Side-chain changes in an antibody Fv modelled against the GlcA/glcB antiterminator

The target was the PRD domain of the GlcA/glcB genes antiterminator from Staphylococcus carnosus: EVRLTNEIINKSILIMEHDLKYKIDTNSIQYQRFIRHIQFLIRRLQKGEIIQVNDEFGNMLKAHYPLCYNIAVKIIKMMQQHLDVEVYEAELIYLTLHINHFTQQNEKN

The starting Fv, numbered sequentially along each chain, was: VH: QVQLVQSGAEVKKPGASVKVSCKASGYDDFVSFMHWVRQAPGQGLEWMGRINLLSGRAKYAPRLQDRVTMTRDTSTSTVYMELSSLRSEDTAVYYCARADPLYSRDLLVWGQGTTVTVSS VL: DVVMTQSPLSLPVTLGQPASISCKSSQSFPQNNSRNFLNWFQQRPGQSPRRLIYKVSERDSGVPDRFSGSGSGTDFTLKISRVEAEDVGVYYCMQNLQRPRTFGQGTRLEIK

Predicted complex (target, then binder):
């Protein structure tokens, strides 16, 4: 479980680095905050917990941040493969939000 | 476009087993879930379970889990559903259906159905 | 298991007239519809089921705009604004809020 979670995190970072076209500083506080969100997401998927997101908010994120959305899609598909769980659109929207926050904070630095 | 083609009709006696195949063609990636749903004559739809196409792990409806087994063969893009200890109540059309819930596509692509008749 | 109850079970309709199908669940659905767990399927005679509506109200590609879905909580409705001959078949609601996925009993739509 811990090994699987770490594997998913590492693959998520590789996907992000590839699509964002830069190396992520794994010592940064932005990285630590992002990884915490990934860990919470994985825990929800394994427990079968359901989150709520606003449809209008989700549509806005997809329309305005297509790069972050596409990265989130790739990560969610990888999670489906490794965790043996179905992943619903609310988690995709959640992850898109946090990728967007990560990229915005990284650009300021 | 993915199409799902199922094996042909089967006639079985009570107590036997049946194994229905479902082959994906018109290639798409094989990274989603395959579901099985059955429909007894004149009746509604009953979800039986689903298999993860990459891991081979399956989850079954509690009512059937003692008798159903789902497997896959990635080399042929084929999924199998085996139902054992058949009863007359298992007479039904068995459908495979592909789900990719990532985009809310649950049960969007269906096979043509396989008629299984269980008779004494 | 979540029980989905449809009404009516048989629905004879005159061509060009509206039709309405009710689906009630034994458990309440979350108010936020972004993870909607309510889908509608059409099964024409001799064919496999076809999904029409997901997320309570979202039409799938190729589904005519005369089909619409609505509802929340425990009460959901599929409407056909003007029934056409090709609409003959059985309509099912389905929940995927909890495992196992469960379908309503079906509503058979027929032309009078």
């Amino acid at each position: 479980e811990v090994r699987l979670t770490n594997e998913i995190i590492n693959k998520s970072i590789l996907i992000m680095e590839h699509d964002l076209k830069y190396k992520i500083d794994t010592n940064s506080i932005q990285y630590q905050r992002f990884i915490r969100h990934i860990q919470f997401l994985i825990r929800r998927l394994q427990k079968g917990e359901i989150i709520q997101v606003n449809d209008e908010f989700g549509n806005m994120l997809k329309a305005h941040y297509p790069l972050c959305y596409n990265i989130a899609v790739k990560i969610i598909k990888m999670m489906q493969q490794h965790l043996d769980v179905e992943v619903y659109e609310a988690e995709l929207i959640y992850l898109t939000l946090h990728i967007n926050h990560f990229t915005q904070q990284n650009e300021k630095n | 476009q993915v199409q799902l083609v199922q094996s042909g009709a089967e006639v079985k006696k009570p107590g036997a087993s049946v194994k229905v195949s479902c082959k994906a063609s018109g290639y798409d990636d094989f990274v989603s879930f395959m579901h099985w749903v059955r429909q007894a004559p004149g009746q509604g739809l009953e979800w039986m379970g689903r298999i993860n196409l990459l891991s081979g792990r399956a989850k079954y409806a509690p009512r059937l889990q003692d008798r159903v087994t789902m497997t896959r063969d990635t080399s042929t893009s084929t999924v199998y559903m085996e139902l054992s200890s058949l009863r007359s109540e298992d007479t039904a059309v068995y459908y495979c259906a592909r789900a990719d819930p990532l985009y809310s596509r649950d049960l969007l692509v269906w096979g043509q159905g396989t008629t299984v008749t269980v008779s004494s | 298991d979540v029980v989905m109850t449809q009404s009516p079970l048989s629905l004879p309709v005159t061509l060009g007239q509206p039709a309405s199908i009710s689906c009630k669940s034994s458990q309440s659905f979350p108010q936020n519809n972004s993870r909607n767990f309510l889908n509608w399927f059409q099964q024409r005679p001799g064919q496999s089921p076809r999904r029409l509506i997901y997320k309570v109200s979202e039409r799938d590609s190729g589904v005519p705009d005369r089909f619409s879905g609505s509802g929340s909580g425990t009460d959901f409705t599929l409407k056909i604004s003007r029934v056409e001959a090709e609409d003959v078949g059985v309509y099912y609601c389905m929940q995927n809020l909890q495992r196992p996925r469960t379908f309503g009993q079906g509503t058979r739509l027929e032309i009078k």

All structures were predicted, and every judgement of binding was computed from them rather than measured.

The first mutant, heavy R57H with light K55Y, showed a decline in predicted affinity from the starting baseline. Heavy R57 had formed a salt bridge with target D84, and light K55 another with target E89. The mutant could not be placed reliably, but neither replacement offers a dependable positive charge, so lost charge pairing was a likely cause.

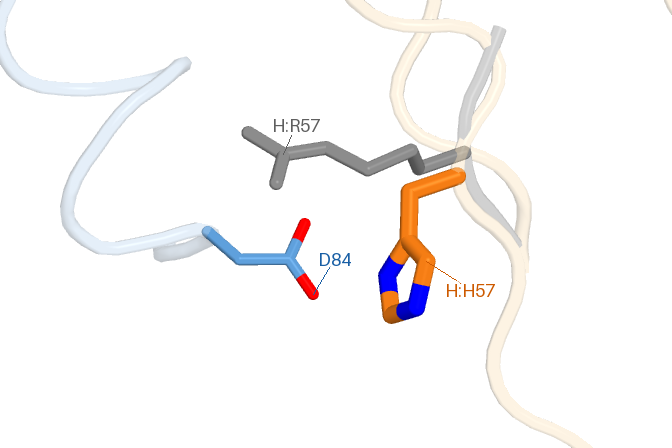
Heavy R57H near target D84, with the old binder laid onto the new pose (old side chain gray, new one orange, target residues blue). These views use one predicted model apiece and draw its polar contacts as dashes; the text counts only contacts that most of the models share.

When light S34H and R35T were tried, modelled binding held about steady. Neither original residue had a consistent contact. Light H34 lay against target V53, N54 and D55, hydrogen bonding to the V53 backbone and to D55, while light T35 met target Y88. These additions brought no evident benefit and were not kept.

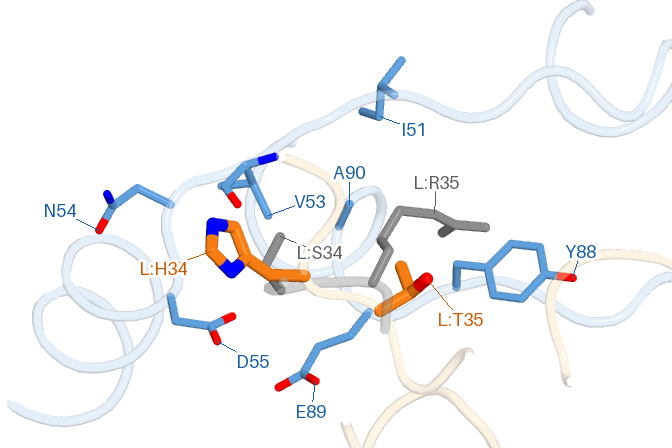
Light S34H and R35T beside target V53, N54, D55 and Y88.

Heavy Y103F and light N32G together favored predicted binding, and became the baseline. Heavy Y103 had rested on target Y69, whereas the phenylalanine lay against target V73 and K77, and heavy D29 gained a salt bridge to that lysine. Removing the hydroxyl may have suited the ring to this helix surface. Light residue 32 only grazed target Q52 in either form, although its contribution was not isolated.

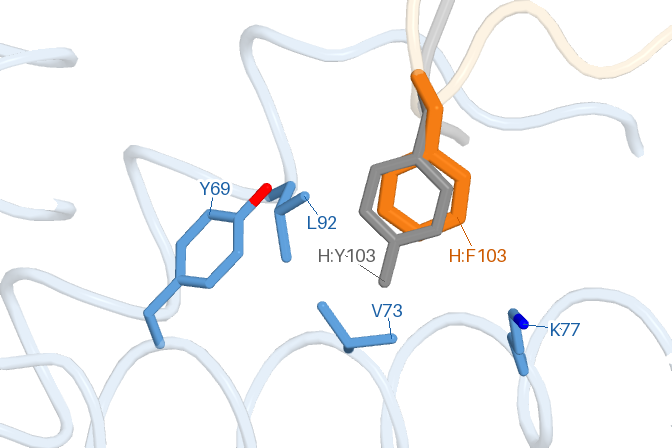
Heavy Y103F among target Y69, V73, K77 and L92.

As a variant of this baseline, heavy L54G with F103V was predicted to bind about equally well. Packing of heavy residue 54 on target Q81 dwindled, and the valine left target V73 and K77 for marginal contact with Y69 and L92. Neither large side chain appeared essential in this pose, but the baseline stood.

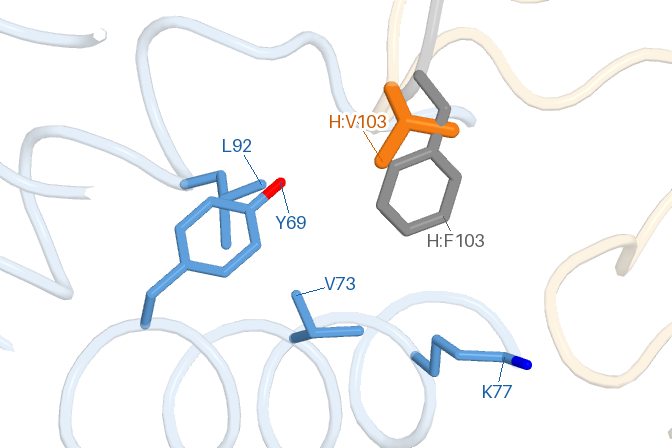
Heavy F103V among target Y69, V73, K77 and L92.

With heavy D29Q, R50N and L102H introduced, predicted affinity fell sharply, and no trustworthy pose emerged. The changes removed the charges that had paired heavy D29 with target K77 and heavy R50 with target D84, and put a polar ring where leucine had met target I76 and L92. Any of these could have contributed.

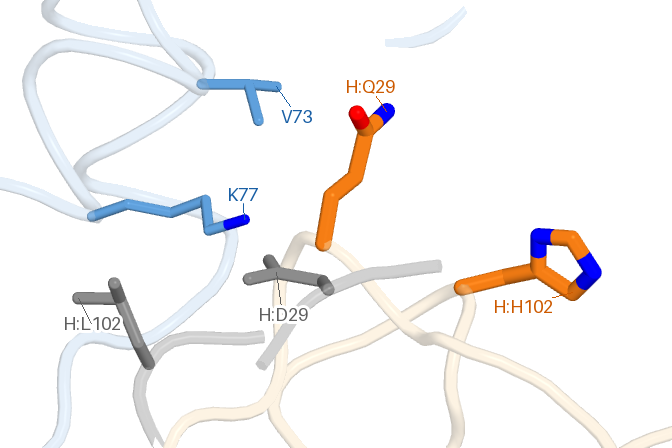
Heavy L102H and D29Q near target V73 and K77, with the old binder laid onto the new pose.

Heavy F30T and L102V with light R101Y gave an improvement in predicted affinity and were carried forward. Heavy residue 102 moved from target I76 and L92 to K77, and its backbone and that of heavy P101 hydrogen bonded to target Q80. The shorter side chain may have let the loop settle against the helix. Target E86 lost its salt bridge with light R101 but gained one with heavy R50, while heavy T30 only brushed target K77. No single change could be credited.

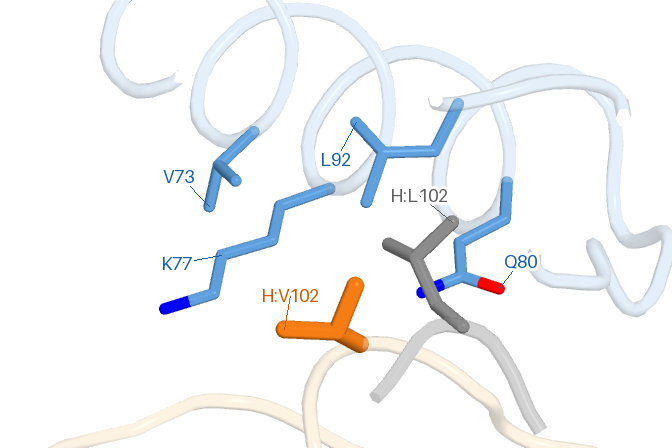
Heavy L102V near target V73, K77, Q80 and L92, with the old binder laid onto the new pose.

Heavy V31S and light P30L were tried next, and binding stayed roughly level in the model. The serine retained contact with target Q81 and added a backbone hydrogen bond to it. Light residue 30 exchanged packing on target I50 for a backbone hydrogen bond to target Q52. Losses elsewhere, including a salt bridge from light R35 to target D55, may have offset these gains, and neither change was kept.

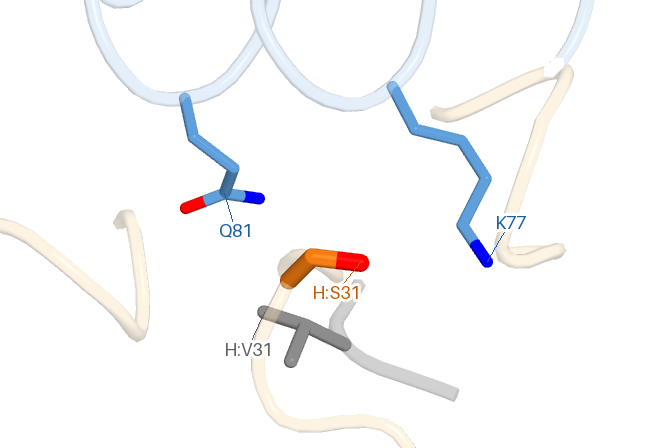
Heavy V31S beside target K77 and Q81.

Heavy R50K and light Y101H strongly disfavored predicted binding. The arginine had bridged target D84 and E86 while hydrogen bonding to the D84 backbone; lysine held only E86, and the pose shifted. Light residue 101 remained peripheral. The likelier cause was therefore loss of the broad guanidinium group, which can engage more partners at once than lysine's amine.

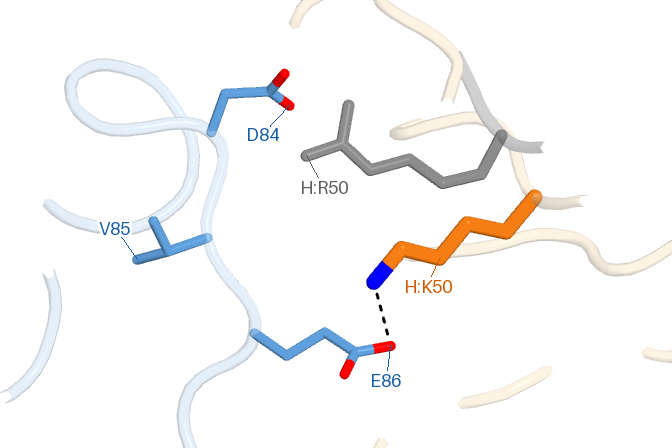
Heavy R50K beside target D84, V85 and E86.

The mutant carrying heavy R50Y and L53Y was a weaker predicted binder than the baseline. Heavy Y50 hydrogen bonded to target E86 but supplied neither salt bridge nor the bond to the target D84 backbone. Heavy residue 53 lost only a faint contact with target Q81, which again pointed to the missing arginine.

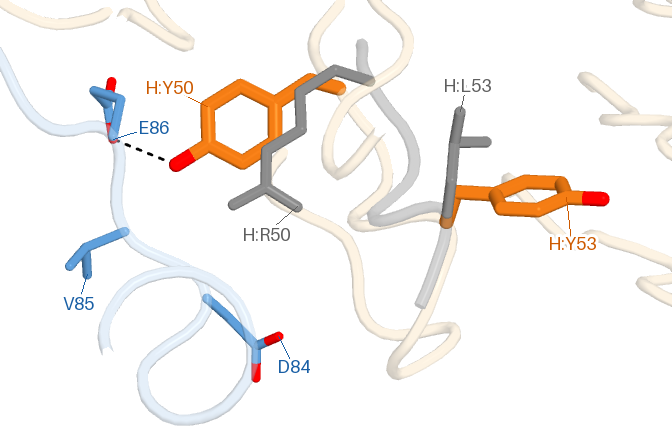
Heavy R50Y and L53Y with target D84, V85 and E86.

With heavy L54G and light Q31G introduced, computed affinity was essentially unchanged, and the baseline stayed. Heavy G54 gave up packing on target Q81 but kept its backbone hydrogen bond there, as light G31 did with target Q52. Such bonds need no side chain, which probably explained the tolerance.

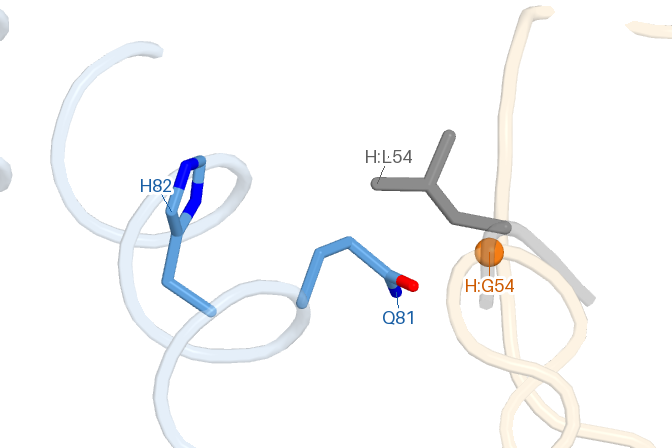
Heavy L54G beside target Q81 and H82.

Heavy V102L with light N33Q and L97D produced a steep decline in predicted affinity, leaving no dependable pose. Light L97 had covered target I50, a hydrophobic partner poorly suited to aspartate. Leucine might also have disturbed the fit of heavy residue 102 against target K77 and Q80, whereas light N33 had scarcely reached target I51 and Q52.

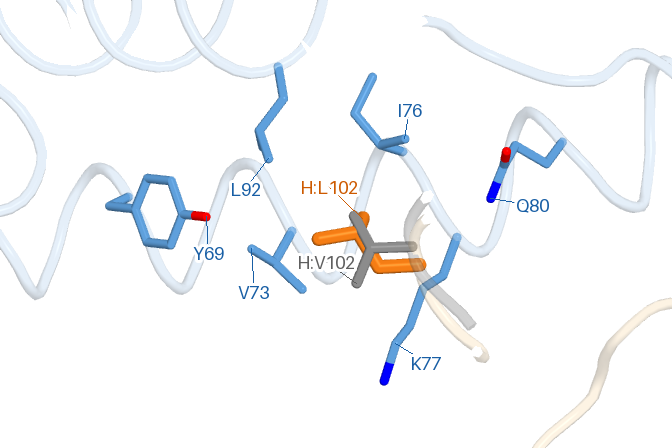
Heavy V102L among target V73, I76, K77, Q80 and L92.

When heavy R105V and light F37L were tried, modelled binding dropped. Valine preserved packing on target E86 and Y88 but could not replace the arginine's hydrogen bond to the E86 backbone. Light F37 had spanned target I50 and Y88, while leucine reached only Y88. Both replacements seemed to lack the reach of the originals.

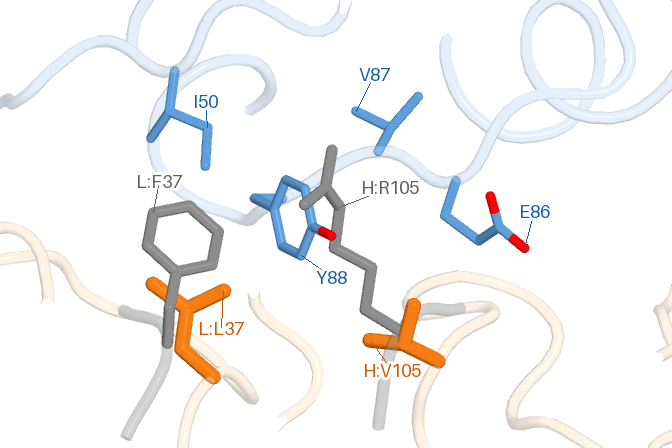
Heavy R105V and light F37L near target I50, E86 and Y88.

Heavy V102L and F103Y with light N32G reversed to G32N, all returns to starting residues, disfavored predicted binding. The leucine lay on target V73, K77 and L92, but the backbone hydrogen bonds from heavy residues 101 and 102 to target Q80 disappeared. The tyrosine matched the phenylalanine's contacts, by then target Y88, E89 and L92, and light N32 gained a backbone bond to target Q52. Altered seating of the heavy loop was thus a plausible cause.

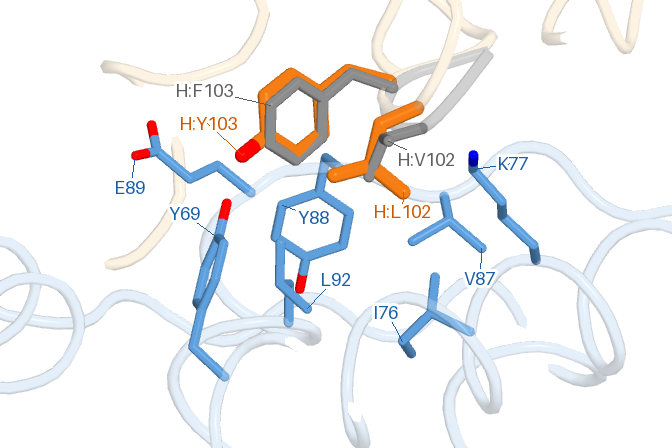
Heavy V102L and F103Y among target K77, Y88, E89 and L92.

As a variant of the baseline, heavy F33M with light Q31Y was predicted to bind more weakly. Heavy F33 had pressed against target Q80, which methionine only skimmed, and heavy R50 and N52 lost their bonds to the backbones of target D84 and Q81, respectively. Light residue 31 kept its backbone bond to target Q52. The rigid ring of heavy F33 may have helped position its neighbors.

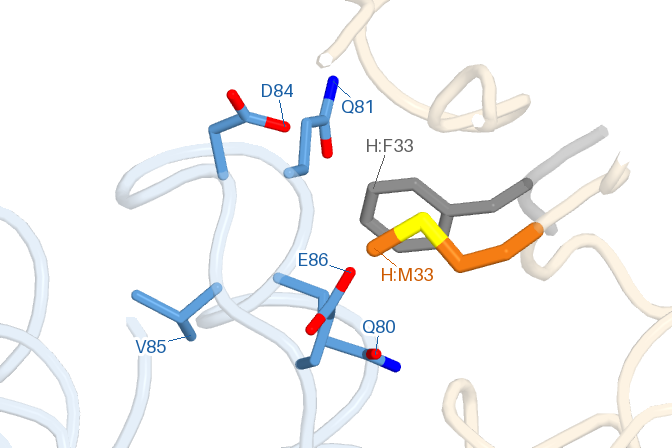
Heavy F33M near target Q80, Q81, D84, V85 and E86.

With heavy V31S and P101T introduced, predicted affinity rose, and both were kept. The local contacts did not explain this: the serine loosened contact with target Q81, and the threonine lost the backbone bond to target Q80. Heavy F33 gained packing across target D84, V85 and E86, but that had also occurred in weaker mutants. Since heavy V31S had been neutral in another pairing, replacing the proline may have mattered, though it was never tested alone.

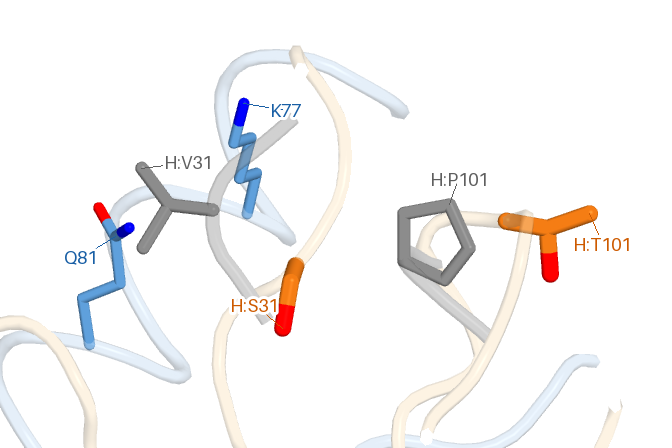
Heavy V31S and P101T with target K77 and Q81.

This mutant was the best overall, combining heavy F30T, V31S, P101T, L102V and Y103F with light N32G and R101Y. It was predicted to bind far better than the start, with moderate confidence in the modelled interface.

Its sequence was: VH: QVQLVQSGAEVKKPGASVKVSCKASGYDDTSSFMHWVRQAPGQGLEWMGRINLLSGRAKYAPRLQDRVTMTRDTSTSTVYMELSSLRSEDTAVYYCARADTVFSRDLLVWGQGTTVTVSS VL: DVVMTQSPLSLPVTLGQPASISCKSSQSFPQGNSRNFLNWFQQRPGQSPRRLIYKVSERDSGVPDRFSGSGSGTDFTLKISRVEAEDVGVYYCMQNLQRPYTFGQGTRLEIK

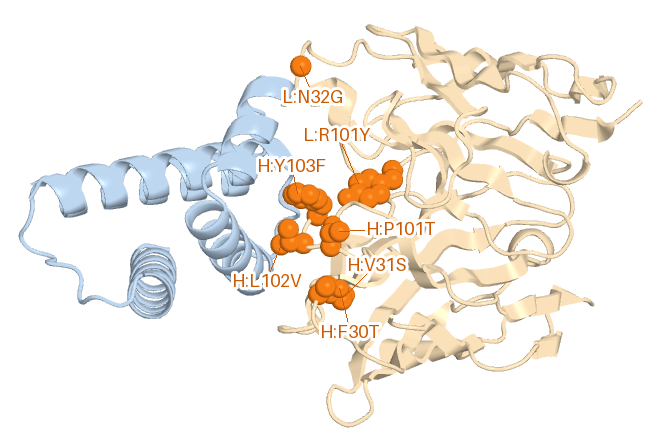
The final complex, with the target pale blue, the binder pale orange and side chains that differ from the start as orange spheres.

Taken together, the predictions favored positive charge facing the target's acidic residues. The clearest case was arginine at heavy 50, spanning target D84 and E86; every mutant replacing it fared worse, even with lysine. Paired changes also supported keeping heavy R57 by target D84, heavy R105 by target E86 and light K55 by target E89. Around these charges, the models preferred a compact valine at heavy 102 against target V73, I76 and K77, with its backbone bonded to Q80. They also favored phenylalanine at heavy 33 over target Q80 and D84 to E86, phenylalanines at heavy 103 and light 37 against target Y88, and leucine at light 97 on target I50.

Heavy 54 and light 31 tolerated glycine, and added contacts alone did not ensure a gain. Although changes were always judged in combination, the predictions argued against stripping the key basic side chains, placing an acid beside target I50, enlarging heavy 102, or removing the rings at heavy 33 and light 37.